The binder covers a surface rich in aromatic side chains, formed by a helix near the target's N terminus, several strands and the adjoining loops. The target is a DUF1254 domain-containing protein from Pseudomonadota, possibly just one domain of it, and the binder is a helical minibinder of 67 residues.

Target sequence: MIAPFLQWRYNGRAAGNGWNSPVNNAEWGTDYLNRTGTAKSNMYDNRPEETKYIYTDDDSEGQALDGRNAYAITFAKGETPPVKGFWSLTLYNEEHFFHPNALGRYSLGTKNKTLKYNADGSLTLYAGAKSPGADKESNWLPAPDGHFSLYIRAYWGDEAILNGQWKPPAVARLQ

Starting binder: QSEFFQKFPEVHLLLQYLARRGGTRRDRKFRRDFRAVVDKYDLGDAEGQQDFFEEYMELNVRFQQEQ

Structure prediction before any mutation:
């Protein structure tokens, strides 16, 4: 069976900077490319009490995310996901499971009290299979040595994230 | 649609997948352990939702490593 996650994402909308947001209540079939498939449910309004999902499989240059590369995701000062609750950046392997790693770390966000902010007040998170160095480890989300996806979750999102005025930051591949 | 699906669609999808494939003993154990995790947290509360998801991620990893 095609993983239901692929079906969930096929009706996604552009959310800015190469990211997409899936529609709620989409039913899943086995034919994920079928644009003429049965309309399953209304596209949805994310209510403030719902979790808003925004995802990408690609860097800002349109290349597939691969943990053999290093990436930076930088939220400008005051531009972390606008929520009354919590937000997270979560990483999935190619099969859409979490990546086992030595840190036991599968997400970074509001619940992580050790995140280091840049001197200008911005927040940079790192993704990749290789550590970005000890001074950045608190901000590192370990990736597999292969393809991966990134998800932003917004728990109890403010109006700006629900209506699309807030845009997720570009995923910058580091050289 | 269940309120749970709107909060945790990817968890709901995994459970549907495991149910459809006929449920090995490992799959049934995972669903049982998952139910225990759900029952621990107040999913009507934002912090409860986050705490649930943190424990679910650990459960998901253990399930993968047992394959």
């Amino acid at each position: 069976m095609i993983a239901p996650f692929l079906q969930w994402r096929y009706n996604g909308r552009a959310a800015g900077n190469g990211w997409n947001s899936p529609v709620n209540n989409a039913e899943w079939g086995t034919d994920y490319l079928n644009r003429t498939g049965t309309a399953k449910s209304n596209m949805y309004d994310n209510r403030p009490e719902e979790t808003k999902y925004i995802y990408t499989d690609d860097d800002s240059e349109g290349q597939a995310l691969d943990g053999r590369n290093a990436y930076a995701i930088t939220f400008a000062k005051g531009e972390t996901p606008p929520v009354k609750g919590f937000w997270s950046l979560t990483l999935y392997n190619e099969e859409h499971f979490f990546h086992p790693n030595a840190l036991g770390r599968y997400s970074l966000g509001t619940k992580n009290k050790t995140l280091k902010y840049n001197a200008d007040g911005s927040l940079t998170l790192y993704a990749g299979a290789k550590s970005p160095g000890a001074d950045k480890e608190s901000n590192w989300l370990p990736a597999p040595d292969g393809h991966f996806s990134l998800y932003i979750r917004a728990y109890w999102g403010d109006e700006a994230i629900l209506n699309g005025q807030w845009k997720p930051p570009a995923v910058a591949r580091l050289q | 649609q269940s309120e749970f699906f709107q909060k945790f669609p990817e968890v709901h999808l995994l459970l549907q997948y495991l149910a459809r494939r006929g449920g090995t003993r490992r799959d049934r154990k995972f669903r049982r352990d998952f139910r225990a995790v759900v029952d621990k947290y107040d999913l009507g509360d934002a912090e409860g939702q986050q705490d649930f998801f943190e424990e679910y991620m650990e459960l998901n990893v253990r399930f993968q490593q047992e394959q």

All structures here are predicted, and each effect comes from comparing modelled interfaces, with nothing measured. Each trial edits the parent sequence, meaning the best binder so far.

Q: What does K7Q, in the binder's first helix, do?

A: Predicted binding is essentially unchanged, and the parent sequence stays. Both residues make a backbone hydrogen bond to target T51, which probably explains why the side chain matters little here.

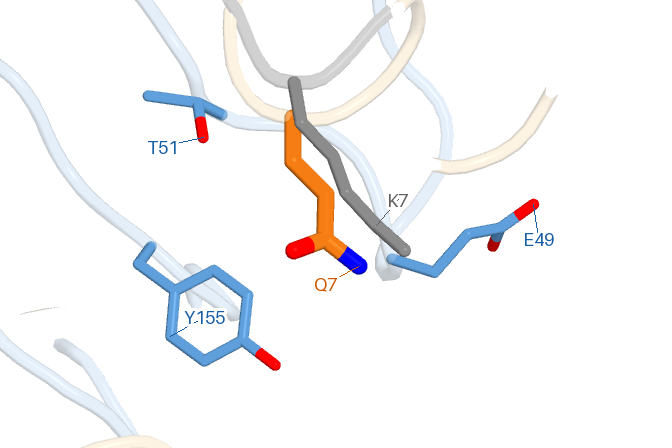
K7Q near target E49, T51 and Y155, with the old side chain gray, the new one orange and target residues blue. The close-ups each come from a single predicted structure, whose polar contacts are dashed; the text follows the consensus of the predictions, so the two can differ.

Q: How does E10L, in the second helix, fare?

A: Predicted affinity rises, and L10 is carried forward. Glutamate lay against target F5 and Y53, with a hydrogen bond to Y53 and a salt bridge to R153. Leucine gives up those polar bonds and nestles among target F5, W8, Y92 and Y151, while binder K7 gains a backbone hydrogen bond to target Y53. These rings seem to suit a hydrophobic side chain better than a charge that is costly to strip of water.

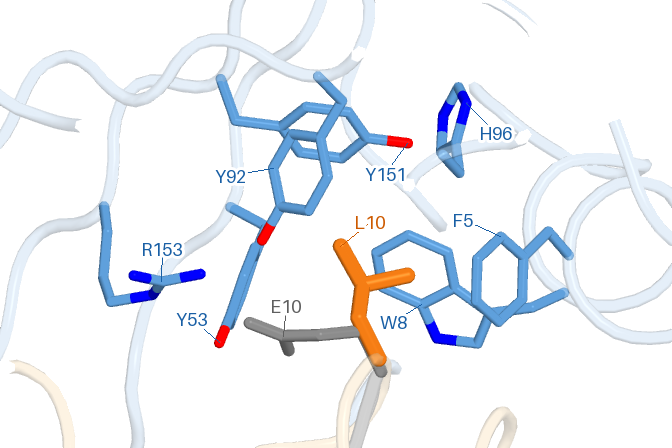
E10L among target F5, W8, Y53, Y92, H96, Y151 and R153.

Q: What follows from N60L, V61L and Q64D together, in the fourth helix?

A: The set is computed to be strongly unfavorable and is dropped. In the parent sequence, N60 and Q64 hydrogen-bond to the backbone of target F98, Q64 also bonds to target N93, and V61 rests on target P100 and Y106. The variant cannot be placed reliably. Losing the two amides could be responsible, but no edit is isolated.

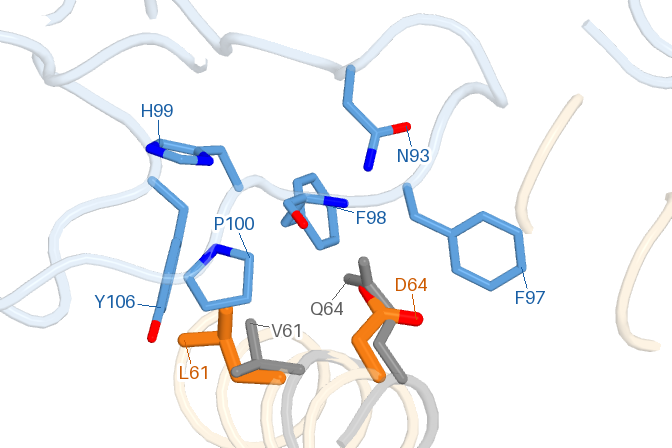
Q64D and V61L laid onto the parent sequence's pose, near target N93, F97, F98, H99, P100 and Y106.

Q: And L13E in the second helix, with F53Y and N60Q in the fourth?

A: Predicted affinity holds about level, so none is kept. L13 touched target P4, F5 and W8, whereas E13 touches F5 and hydrogen-bonds to Y32. Binder Y53 adds hydrogen bonds to target Y92 and R153, and Q60 preserves the bond to the target F98 backbone. Binder Y17 and F63 lose contacts, so gains and losses may cancel.

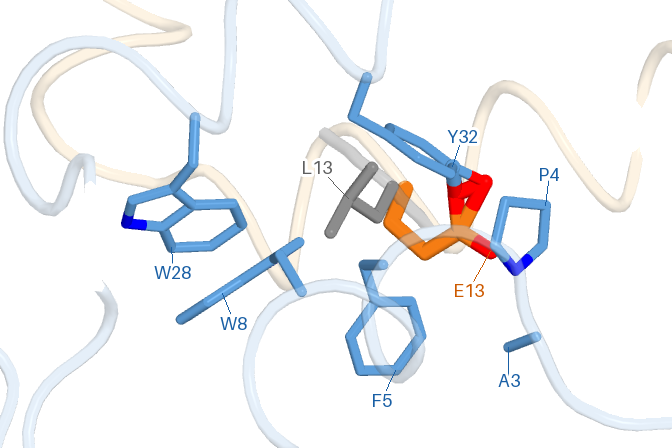
L13E beside target A3, P4, F5, W8, W28 and Y32.

Q: What about L13N, V38R and Q50H, in the second, third and fourth helices?

A: Predicted binding is improved, and all three join the parent sequence. N13 keeps only target F5 of leucine's partners, and position 38 has no lasting target contact before or after. H50 retains glutamine's contacts with target F86 and K111 and adds Y155, plausibly because its ring fits well between aromatics. The binder also shifts: its A46 and E47 meet target F86, and its D51 loses a salt bridge to target K111. No single edit can be credited.

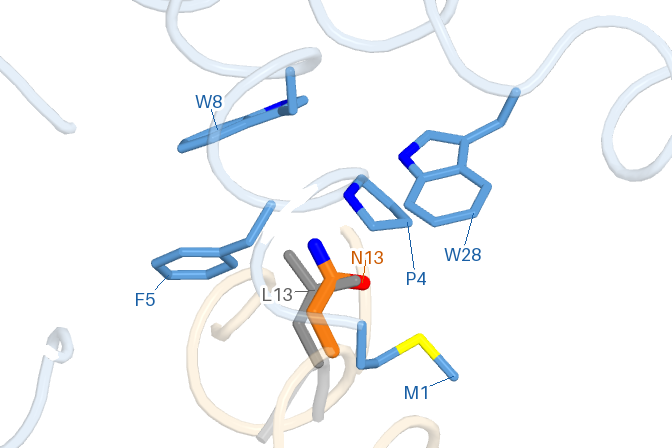
L13N near target M1, P4, F5, W8 and W28.

Q: What happens with L10E, which restores the starting residue in the second helix?

A: Predicted affinity falls, and leucine stays. Glutamate hydrogen-bonds to target Y92 and forms a salt bridge with R153, but gives up leucine's contacts with W8 and Y151. Hydrophobic packing again appears to be worth more.

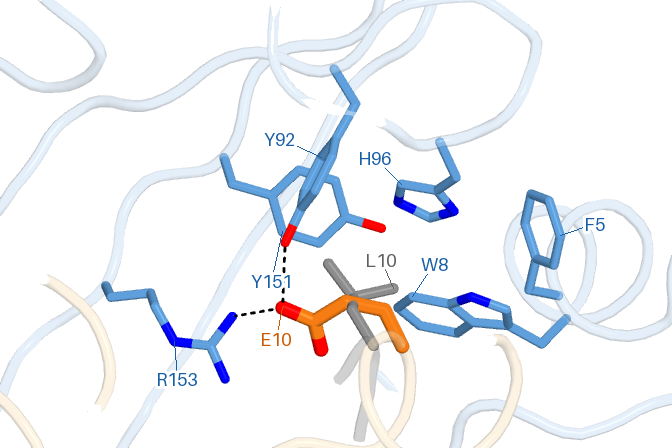
L10E among target F5, W8, Y92, H96, Y151 and R153.

Q: How do F5Q in the first helix and F53V and E58L in the fourth combine?

A: Predicted binding is much the same, and the edits are left behind. Binder F5 only grazed target N24, and Q5 has no persistent partner. V53 trades target F98 for Y155, while L58 settles against target Y106, which glutamate merely brushed. Individual effects could be small or offsetting.

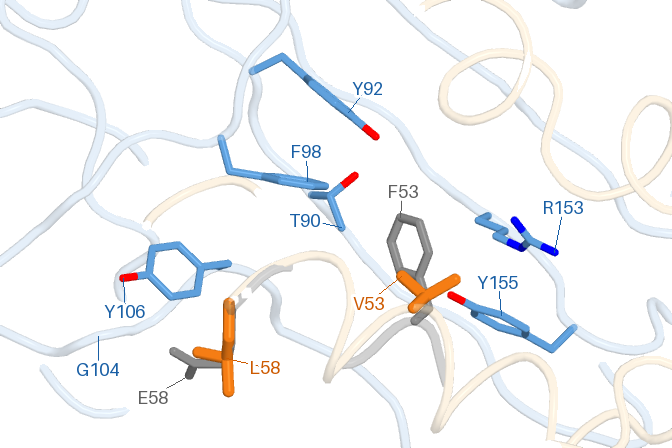
F53V and E58L near target T90, Y92, F98, G104, Y106, R153 and Y155.

Q: What is the effect of Y17E, in the second helix?

A: The edit is computed to be favorable and enters the parent sequence. Tyrosine had no stable contact at this stage. Glutamate lies against target M1 and hydrogen-bonds to its backbone, and a carboxylate may suit the chain's amino end. Binder N13 also reaches target M1, and binder F5 now meets target P4 and F5, so the benefit may be spread across this edge.

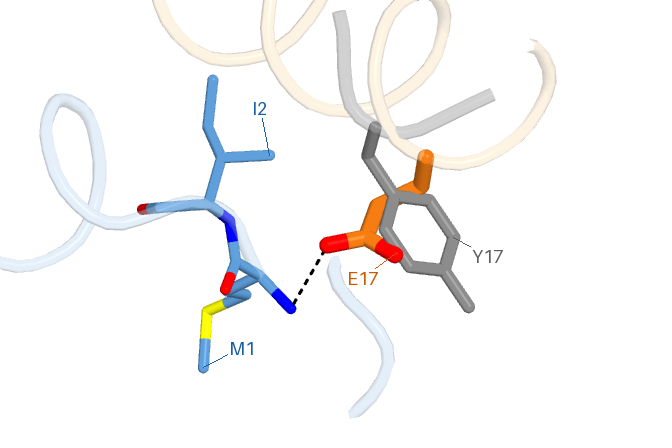
Y17E beside target M1 and I2.

Q: With E17 in place, how does L10E fare?

A: Predicted binding is reduced, so L10 remains. Leucine contacts target F5, W8, Y92, H96 and Y151. Glutamate bonds to target Y53, Y92 and R153 but loses F5, H96 and Y151, and binder F5 comes off the target's N-terminal helix. The extra polar bonds apparently do not repay the lost packing.

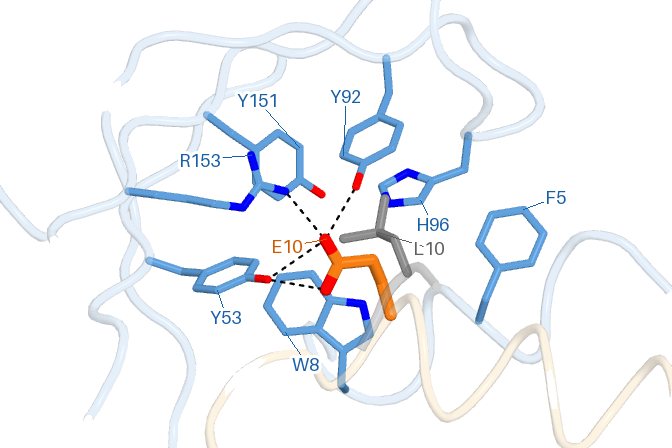
L10E among target F5, W8, Y53, Y92, H96, Y151 and R153.

Q: What does H12L, in the second helix, bring?

A: It is computed to be unfavorable and is not adopted. Histidine only skimmed target I2, and leucine finds no regular partner. Neighboring binder N13 loses its hold on target M1 and I2, including a hydrogen bond to the I2 backbone, which suggests an indirect cost.

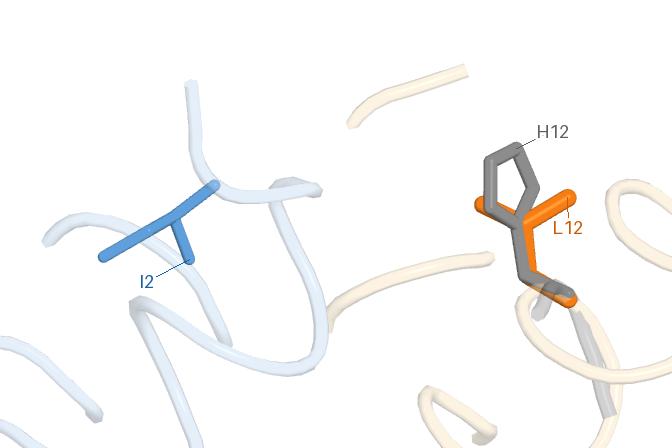
H12L near target I2.

Q: What comes of F8K, in the loop after the first helix, with H50M and F53Y in the fourth helix?

A: Predicted affinity falls sharply, and the parent sequence stands. Binder F8 lay against target R153, H50 against target F86, K111 and Y155, and F53 against target F98. The variant has no dependable pose. Lysine might repel target R153 and methionine lacks histidine's ring, but the causes cannot be separated.

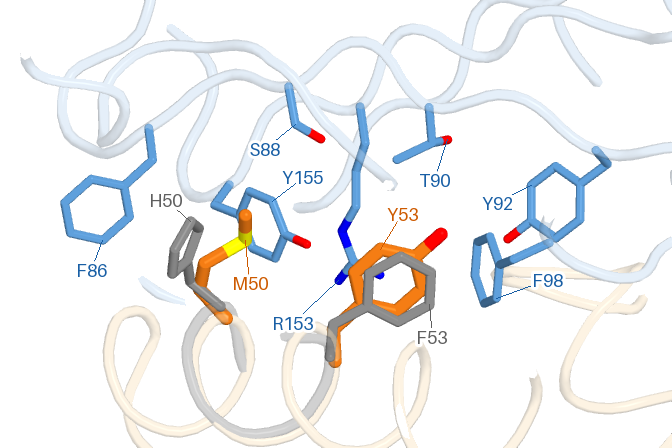
H50M and F53Y laid onto the parent sequence's pose, near target F86, S88, T90, Y92, F98, R153 and Y155.

Q: How does E58F, in the fourth helix, turn out?

A: Predicted binding is greatly reduced, and E58 is retained. Glutamate hardly touches target G104 and Y106, yet with phenylalanine the binder's placement becomes uncertain. The contacts do not explain this. Since leucine was tolerated here alongside other edits, the bulky ring is a likelier problem than loss of charge.

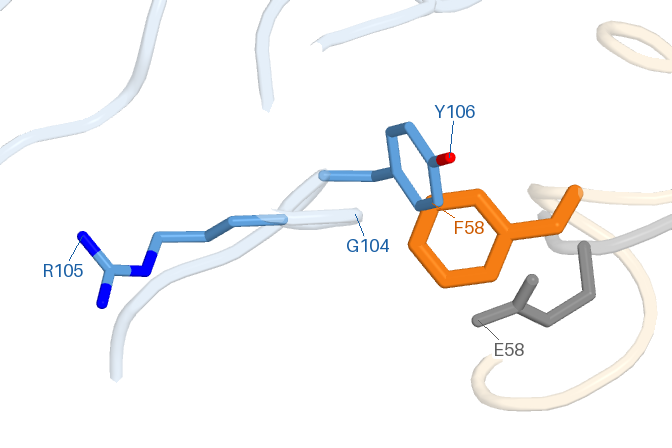
E58F laid onto the parent sequence's pose, near target G104, R105 and Y106.

Q: And Q6R, in the first helix?

A: Predicted affinity falls, so glutamine stays. Both residues only brush target Y53, which offers no explanation. Nearby, binder F5 loses target P4 and F5, and binder N13 loses target M1, so this edge may be loosened indirectly.

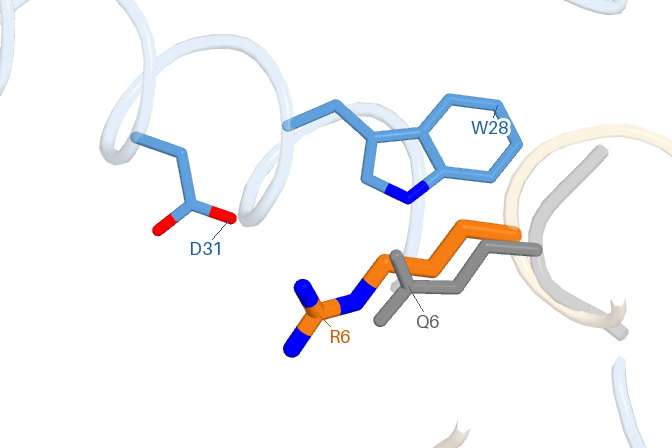
Q6R with target W28 and D31.

Q: What does F53Y do alone, in the fourth helix?

A: The change is computed to be unfavorable and is discarded. Tyrosine keeps phenylalanine's contact with target F98 and adds a hydrogen bond to Y92, but binder F5 and L10 both lose target F5. Accommodating the hydroxyl may disturb that packing, a cost that other edits or a different pose could have masked in the earlier neutral combination.

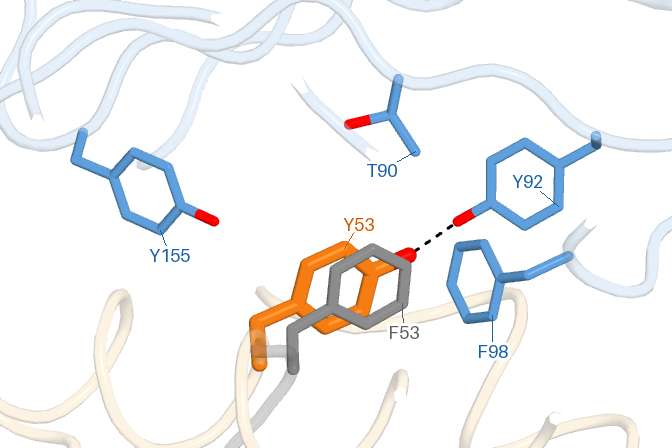
F53Y near target T90, Y92, F98 and Y155.

Q: How does F5Y, in the first helix, compare?

A: Predicted binding is reduced, and phenylalanine is kept. Binder F5 sits against target P4, F5 and W8, whereas tyrosine only grazes W8, and binder N13 loses target M1 and I2. The hydroxyl seems ill suited to this nonpolar patch. The earlier neutral set containing F5Q came before the ring occupied it.

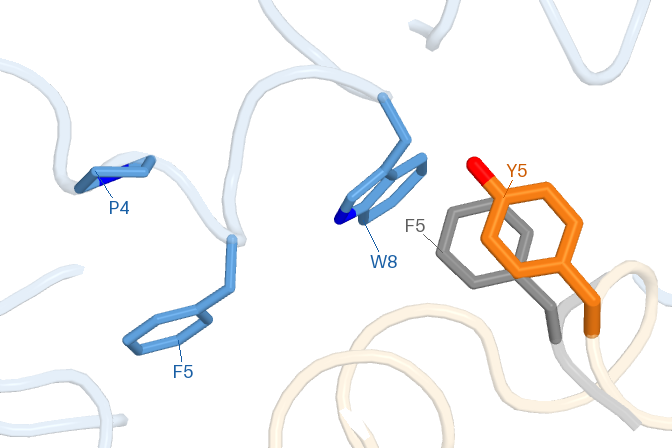
Binder F5Y beside target P4, F5 and W8.

Q: What results from E47Q, in the fourth helix?

A: Predicted affinity falls steeply, so E47 stays. Glutamate rests on target F86 and forms a salt bridge with K111. Glutamine keeps the F86 contact without the bridge, and the binder shifts, losing contacts at target M1, P4 and F5. Because the two side chains are so alike in shape, charge is the probable difference.

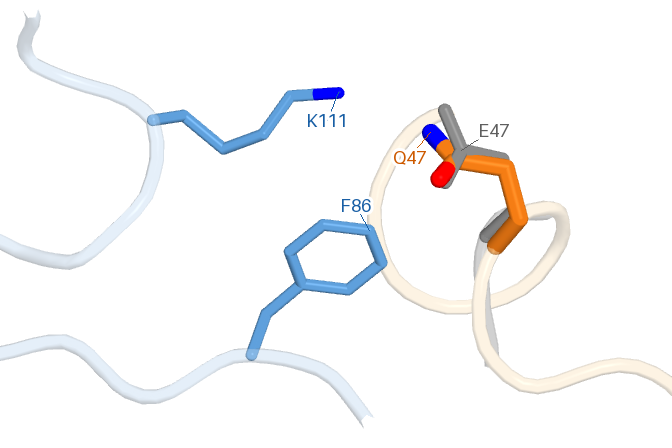
E47Q beside target F86 and K111.

Q: What about E47K, at the same position?

A: This edit is computed to be highly unfavorable and is also rejected. Lysine holds neither target F86 nor K111, and binder Q49 and E54 lose their hydrogen bonds to target R153 and S107. Repulsion from K111 is plausible, and both substitutions point to a need for negative charge.

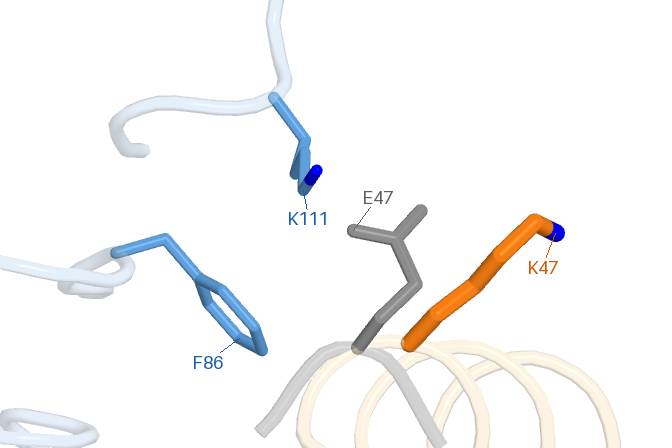
E47K beside target F86 and K111.

The best design overall carries E10L, L13N, Y17E, V38R and Q50H. Its modelled interface is confident, and its predicted binding is greatly improved over the start.

Final binder: QSEFFQKFPLVHNLLQELARRGGTRRDRKFRRDFRAVRDKYDLGDAEGQHDFFEEYMELNVRFQQEQ

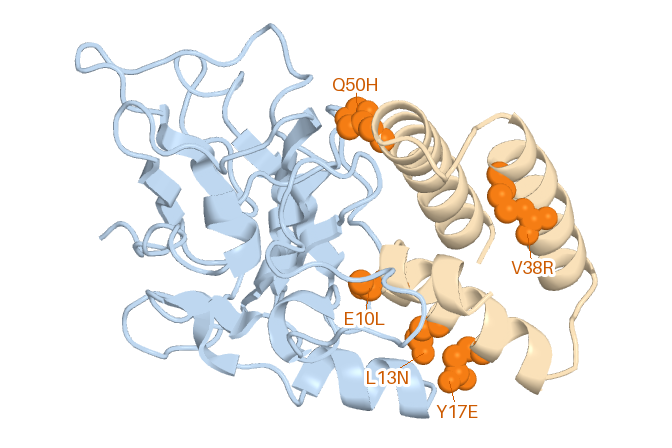
The whole final complex, with the target pale blue, the binder pale orange and the side chains that differ from the start as orange spheres.

For this target, the predictions favor hydrophobic leucine at binder position 10, among target F5, W8, Y92, H96 and Y151, and a negative charge at 47, facing target K111. They favor glutamate at 17 by target M1, and phenylalanine over tyrosine at 5 and 53, against the target's N-terminal helix and F98 respectively.

Support is weaker for residues changed only in groups. These include binder N13 by target M1 and I2, the rings of binder F8 on target R153 and binder H50 by target F86 and Y155, and the amides of binder N60 and Q64 on the target F98 backbone.

The predictions argue against glutamate at 10, a neutral amide or positive charge at 47, and phenylalanine at 58. They also discourage H12L and Q6R, peripheral edits that coincide with lost contacts at the target's N terminus.